Engineer: The surface this nanobody covers spans helices, strands and loops of a polymerase beta nucleotidyltransferase domain-containing protein from unclassified Elusimicrobiota. Numbering is sequential along each chain, without an antibody scheme.

Target: MTNKEAEKWAIEEARRITRSILKGRDVRTWLFGSRAAGNARSFSDIDIALDAGAKPVTRELLVRLSCALEESNIPFRVDIVDIHNVSPAVRENIEKDGQLWTD

Starting binder: QVQLQESGGGLVQAGGSLRLSCAKSGRTVTIRAMGWFRQAPGKEREFVAAISLSYGNTNYADSVKGRFTILRDKGMNTAYLQMNSLEPEDTAVYYCAADYINDVNSEEFEFWGQGTQVTVSS

Predicted complex (target, then binder):
Amino acid sequence: MTNKEAEKWAIEEARRITRSILKGRDVRTWLFGSRAAGNARSFSDIDIALDAGAKPVTRELLVRLSCALEESNIPFRVDIVDIHNVSPAVRENIEKDGQLWTD
Amino acid sequence: QVQLQESGGGLVQAGGSLRLSCAKSGRTVTIRAMGWFRQAPGKEREFVAAISLSYGNTNYADSVKGRFTILRDKGMNTAYLQMNSLEPEDTAVYYCAADYINDVNSEEFEFWGQGTQVTVSS
């Protein structure tokens, strides 16, 4: 498996796990950071942002997502964050280069 | 079994400075946020500061804004609390906390150190 094939698989697996847990919830998800912008290095993190509207998602939901991603075979660090809990710089990054994940 | 070890506490005169350090060891569970809490005798434990290890954004209690700075190590194994312009009311046991959730605003943390005493004399 090439580095690009491993990256593609990892991003799709992160998407699959995240959307599966969020099924039936009105929560948008974004891939952001270097992997969304197309300038990722070999071991760059996979960065995921959650947007449930006016309020952040519950800690329970964040724990479920984080545990599932940690227990997976994804070979990269996966960081998941609520969009209400990011700095202005990170929010700008999501708006500029973020990729909305759909079901 | 994430283990947190605080250091840098002690006795300091009002107006002085201290730097607290917190080192993570133990299991390889990925820590995504670190913070500091404090508890004065007879009071409830209160939030002081937190930092995202991934993104570097911070949150501070109003009582310490402008005087305290939370910092992270690039290796994500150590957090620091630089405490300047210390006042007698800053006297407390300071606890390092860490979490695998990347959220500096929740003030809920899974892992806790044993605490280090900071005493500010007038």

Analyst: All structures and binding effects here are computed, with nothing measured. Each variant is compared with the reference, the best design so far.

Engineer: What does T30Q do in the binder's CDR1?

Analyst: Predicted binding is about unchanged, so T30 stays. Threonine rests against target R77, while glutamine lies against target E70 and hydrogen-bonds to it, apparently an even trade.

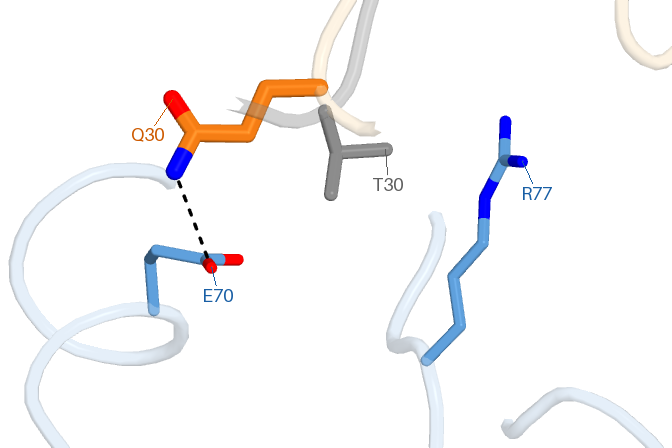
T30Q beside target E70 and R77, with the old side chain gray, the new one orange and target residues blue. The close-ups each come from a single predicted structure, whose polar contacts are dashed; the text follows the consensus of the predictions, so the two can differ.

Engineer: And Y55W/D99E, in CDR2 and CDR3?

Analyst: The calculation strongly disfavors the pair and finds no reliable pose. Y55 sits against target F32, D47 and V81, hydrogen-bonding to D47, and D99 forms a salt bridge with target R59. Either larger replacement might spoil the fit.

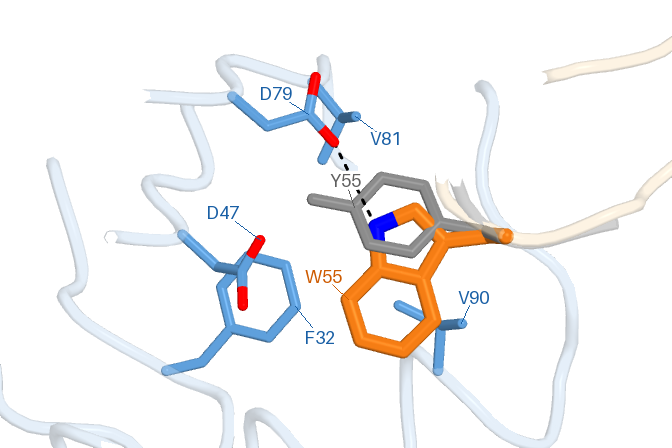
Y55W with target F32, D47 and V81.

Engineer: What about I101L in CDR3?

Analyst: It is about as likely to bind, by the model, and is not kept. Both isomers touch R59, L62 and V63 on a target helix. New contacts, from binder N57 to target S87 and binder E110 to target R59, bring no clear benefit.

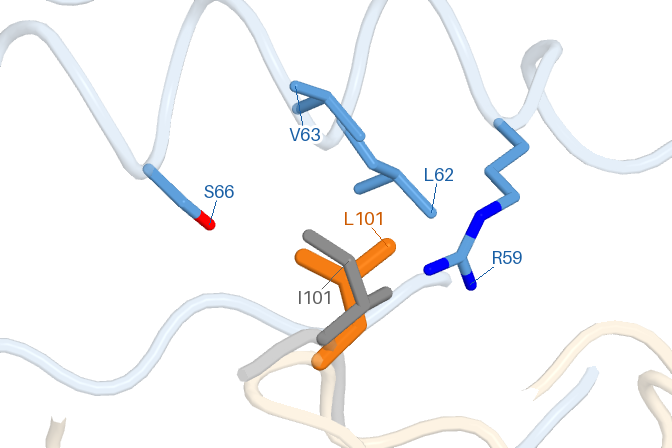
I101L with target R59, L62 and V63.

Engineer: How does I101N/E108G fare?

Analyst: It is predicted to destabilize the complex greatly, leaving the pose uncertain. Asparagine puts a polar amide at a hydrophobic contact, and glycine removes the CDR3 carboxylate that pairs with target R59. Either could be responsible.

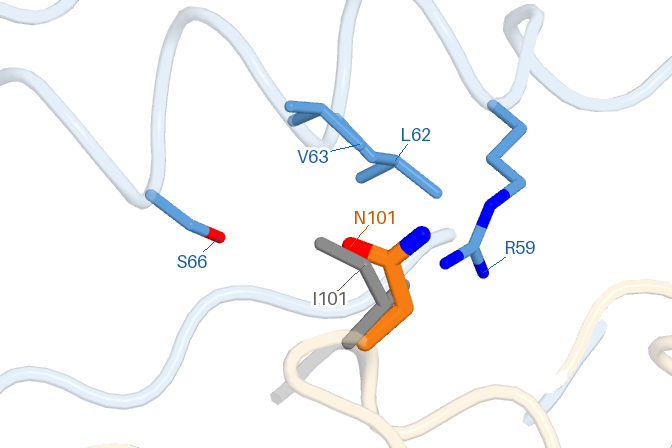
I101N laid onto the reference pose, near target R59, L62 and V63.

Engineer: What happens with R32G in CDR1?

Analyst: Binding is predicted to weaken sharply, with no dependable placement. Binder R32 forms salt bridges with target E70 and D79 and hydrogen-bonds to the V78 backbone. Glycine has no side chain to span that helix and strand, so an anchor is probably lost.

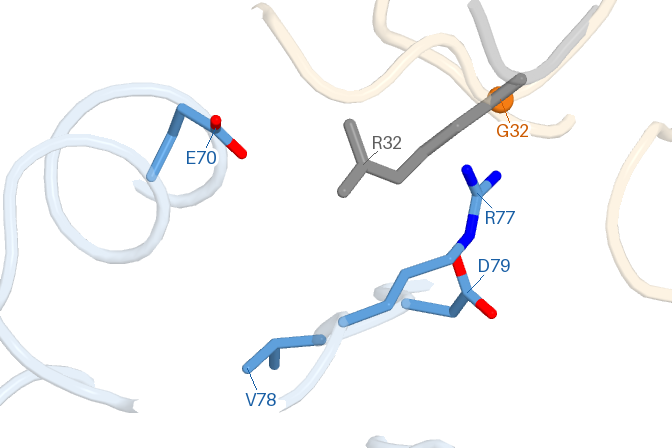
R32G with target E70, V78 and D79.

Engineer: And Y55I/I101F?

Analyst: This variant is far less likely to bind, by the model, and has no convincing pose. Position 55 loses its ring and its hydrogen bond to target D47, while phenylalanine may crowd target L62 and V63. The effects cannot be separated.

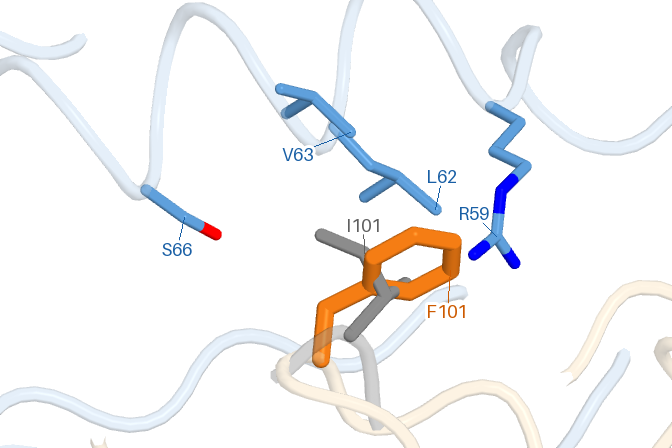
I101F with target R59, L62 and V63.

Engineer: What does Y100A do in CDR3?

Analyst: The calculation is roughly indifferent, and the reference stands. Alanine gives up tyrosine's contact with target V63, while binder N57 picks up target S87. The ring seems to contribute little.

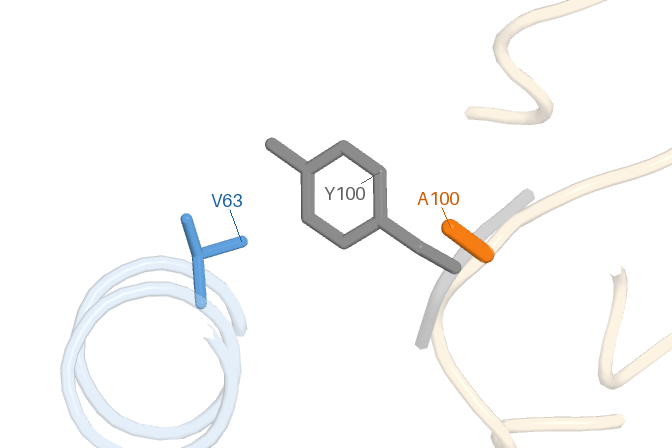
Y100A beside target V63.

Engineer: How about R32N/Y100Q?

Analyst: It is heavily disfavored by the calculation, and no pose is trustworthy. Since alanine is tolerated at 100, suspicion falls on asparagine, which is too short and uncharged to bridge target E70 and D79. Glutamine could still contribute.

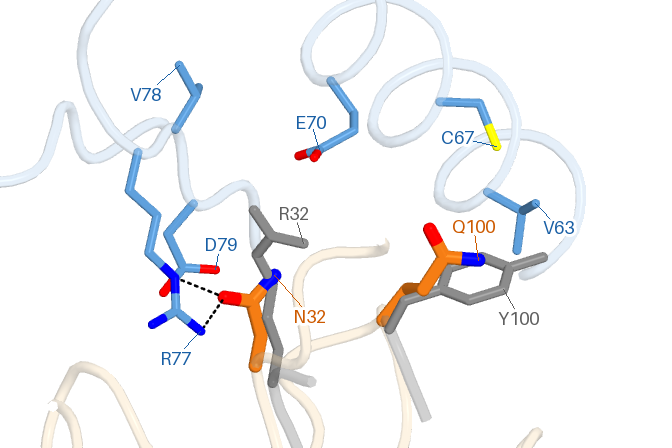
R32N/Y100Q with target V63, E70 and D79.

Engineer: And I101V?

Analyst: It is predicted to strengthen binding and becomes the reference. Valine keeps target L62 and V63 but releases R59. Binder E110 gains a salt bridge to that arginine, and binder N102 meets target V81. Being one carbon smaller may let the loop settle better.

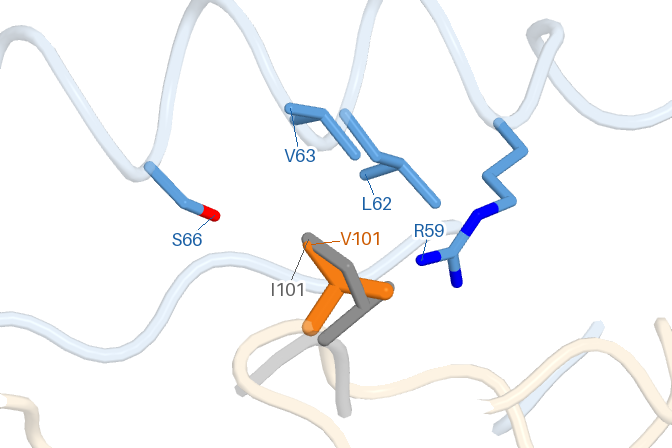
I101V with target R59, L62 and V63.

Engineer: What comes of R32L/D99A?

Analyst: The pair is predicted to destabilize the complex severely, with no clear pose. It removes salt bridges from binder R32 to target E70 and D79, and from binder D99 to target R59. Relieving any repulsion between R32 and target R77 apparently cannot compensate.

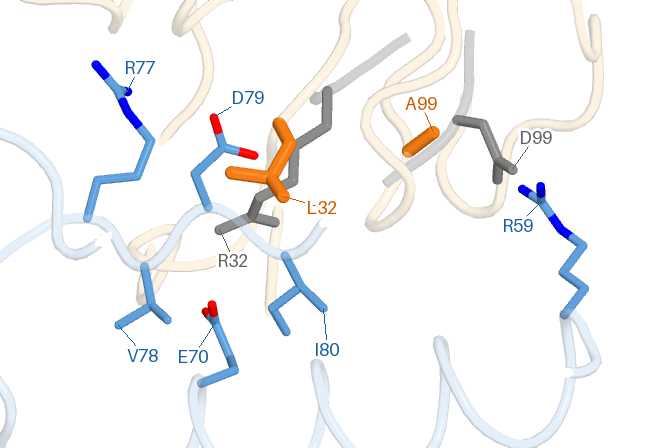
R32L/D99A with target R59, E70, R77 and D79.

Engineer: What about Y100D?

Analyst: The calculation disfavors it. Aspartate leaves target V63 and only grazes S66, and binder E110 loses its bridge to target R59. As alanine is tolerated, the likely problem is negative charge near target E70.

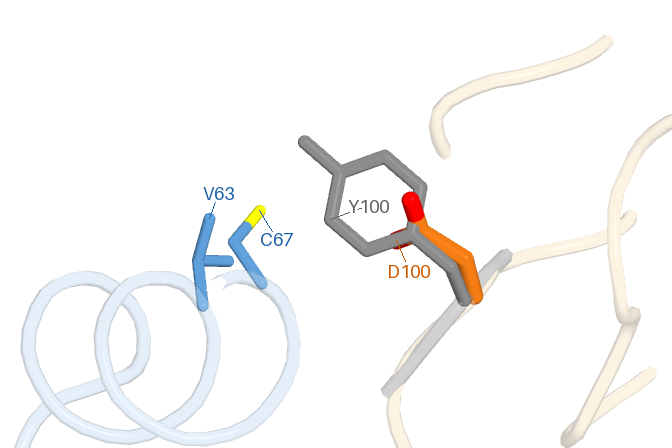
Y100D with target V63 and C67.

Engineer: And N57E in CDR2?

Analyst: It is predicted to weaken binding. Both residues touch target V86, but glutamate trades a hydrogen bond to the target's N85 backbone for bonds to the backbone and side chain of S87. These contacts do not explain the decline.

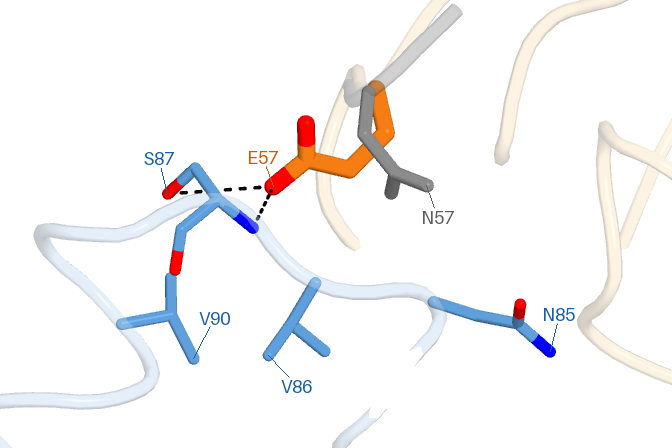
N57E with target N85, V86 and S87.

Engineer: How does N57E/Y100R do?

Analyst: It is strongly favored by the calculation, and both edits carry forward. E57 again bonds to target S87. R100 lies along target V63, S66 and C67 and takes over the E70 salt bridge from binder R32. Binder V101 loses target V63, but the backbones of binder T30 and I31 gain hydrogen bonds to target E70 and R77, respectively.

Since N57E alone is disfavored, Y100R makes the difference, plausibly because arginine offers both a long nonpolar stem and a positive tip. Whether E57 helps alongside it is unknown.

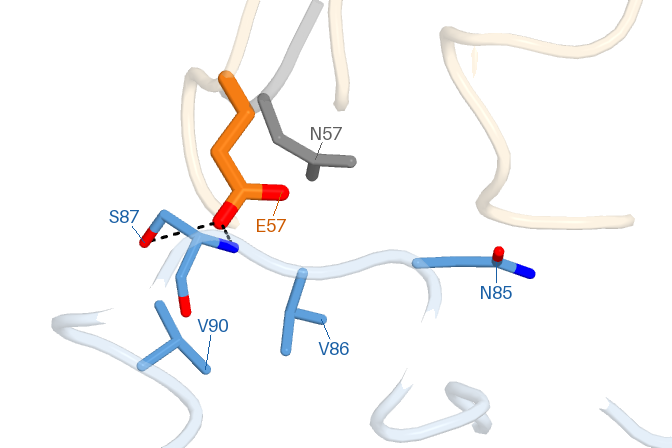
N57E in the paired variant, with target N85, V86 and S87.

Engineer: What about L53K/Y55R/E57R, all in CDR2?

Analyst: Predicted binding weakens greatly, and the pose changes. K53 loses leucine's faint contact with target R77. R55 abandons target F32, D47 and V81 for F43 and D45, while R57 leaves target V86 and S87 for salt bridges with D45, D47 and D79. The acidic cluster seems to draw the added positive charge into a poorer arrangement.

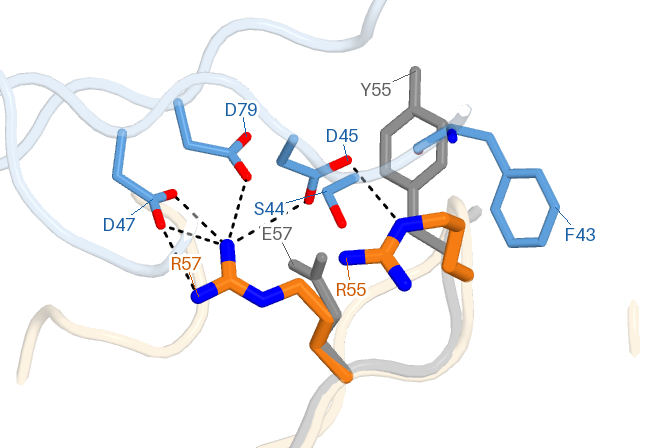
Y55R/E57R with target F43, D45, D47 and D79, the old binder laid onto the new pose.

Engineer: And S54I/Y55G/V101P?

Analyst: By the model, it is much less likely to bind, and its placement is unresolved. Isoleucine cannot make serine's hydrogen bonds to target R77 and D79, glycine removes the ring against target F32 and V81, and proline may distort CDR3. Any of these could matter.

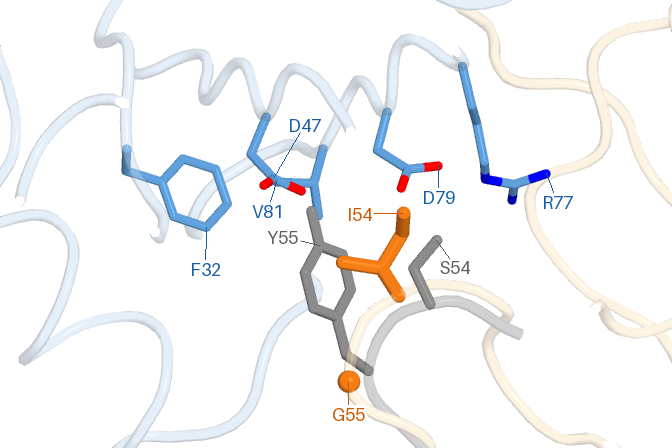
S54I/Y55G laid onto the reference pose, with target F32, R77, D79 and V81.

Engineer: What does S54Y/D103Y do?

Analyst: It is predicted to destabilize the complex substantially. In CDR3, Y103 keeps target N85 and adds R59, L62 and a hydrogen bond to the V57 backbone. However, Y54 merely leans on target R77, without serine's hydrogen bonds, and binder T30 and I31 lose contact with that arginine. Those losses may outweigh the added packing.

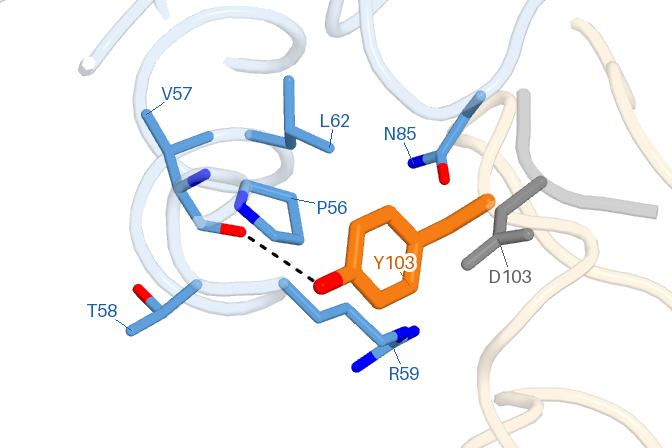
D103Y with target V57, R59, L62 and N85.

Engineer: How about L53I/Y55F/N102H?

Analyst: This set is predicted to stabilize the complex and becomes the reference. I53 rests against target R77, which leucine only brushed. F55 keeps target F32 and gains V90, giving up V81 and the D47 hydrogen bond. H102 retains the contact with target V81. In the binder's framework, K74 gains a salt bridge to target D45, while M76 leaves target R77. No single edit can be credited, but tyrosine's hydroxyl looks dispensable here.

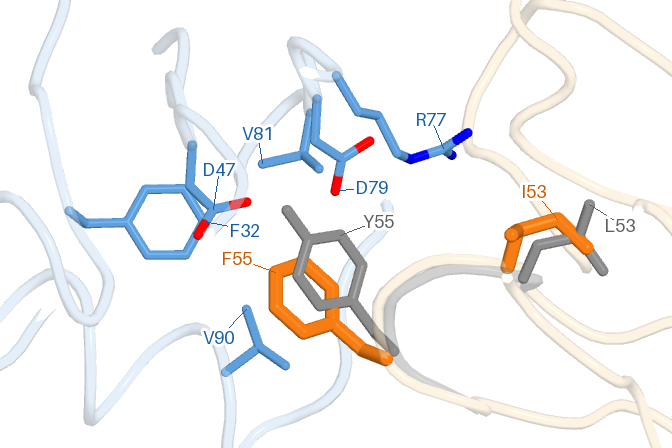
L53I/Y55F with target F32, D47, R77, V81 and V90.

Engineer: And V29L/S54G/D103P?

Analyst: The calculation disfavors it by a wide margin. In CDR1, L29 loses a marginal contact with target E70. G54 only skims target D45 and D79, and P103 meets target N85 through a backbone hydrogen bond. Losing serine's bonds to target R77 and D79 is a plausible cause, though not isolated.

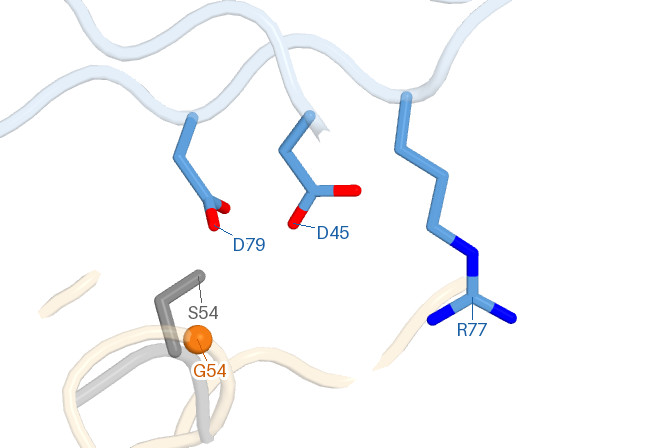
S54G with target D45, R77 and D79.

Engineer: What happens with V101Q?

Analyst: It is predicted to weaken binding drastically, and no credible pose emerges. Valine nestles against target R59 and L62, where a longer, polar side chain probably fits poorly and is costly to bury.

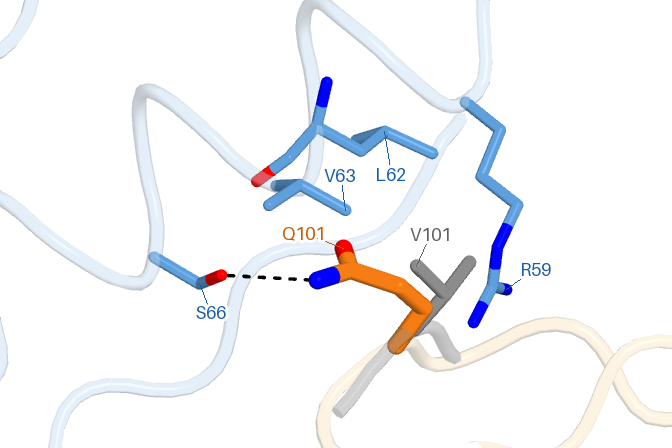
V101Q with target R59, L62 and V63.

Engineer: Which design is best overall?

Analyst: The one carrying L53I/Y55F/N57E/Y100R/I101V/N102H. By the model, it is far more likely to bind than the start, and its interface is predicted with confidence.

Final binder: QVQLQESGGGLVQAGGSLRLSCAKSGRTVTIRAMGWFRQAPGKEREFVAAISISFGETNYADSVKGRFTILRDKGMNTAYLQMNSLEPEDTAVYYCAADRVHDVNSEEFEFWGQGTQVTVSS

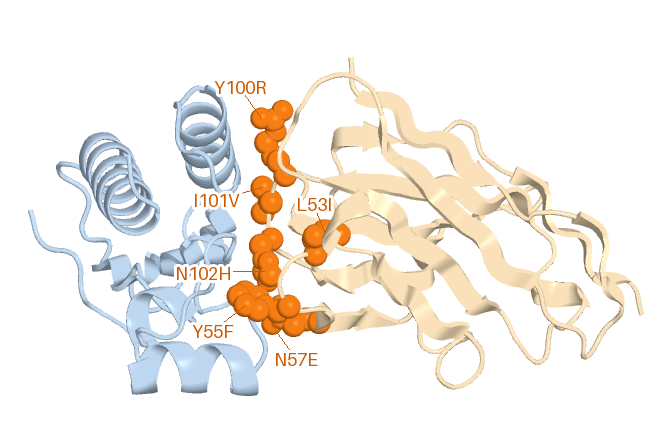
The final complex, target pale blue and binder pale orange, with side chains that differ from the start as orange spheres.

Engineer: What does this target want from a binder?

Analyst: Along the target helix, the predictions favor arginine at binder position 100, reaching target E70, and a compact hydrophobic residue at 101, preferably valine. They also favor keeping binder R32, which ends up hydrogen-bonded to target S66 and the V78 backbone.

With less certainty, because the edits come in groups, they favor serine at 54 for target R77 and D79, phenylalanine or tyrosine at 55 for target F32, and acidic residues at 99 and 108 for target R59. They argue against negative charge at 100, a polar amide at 101 and loading CDR2 with positive charge.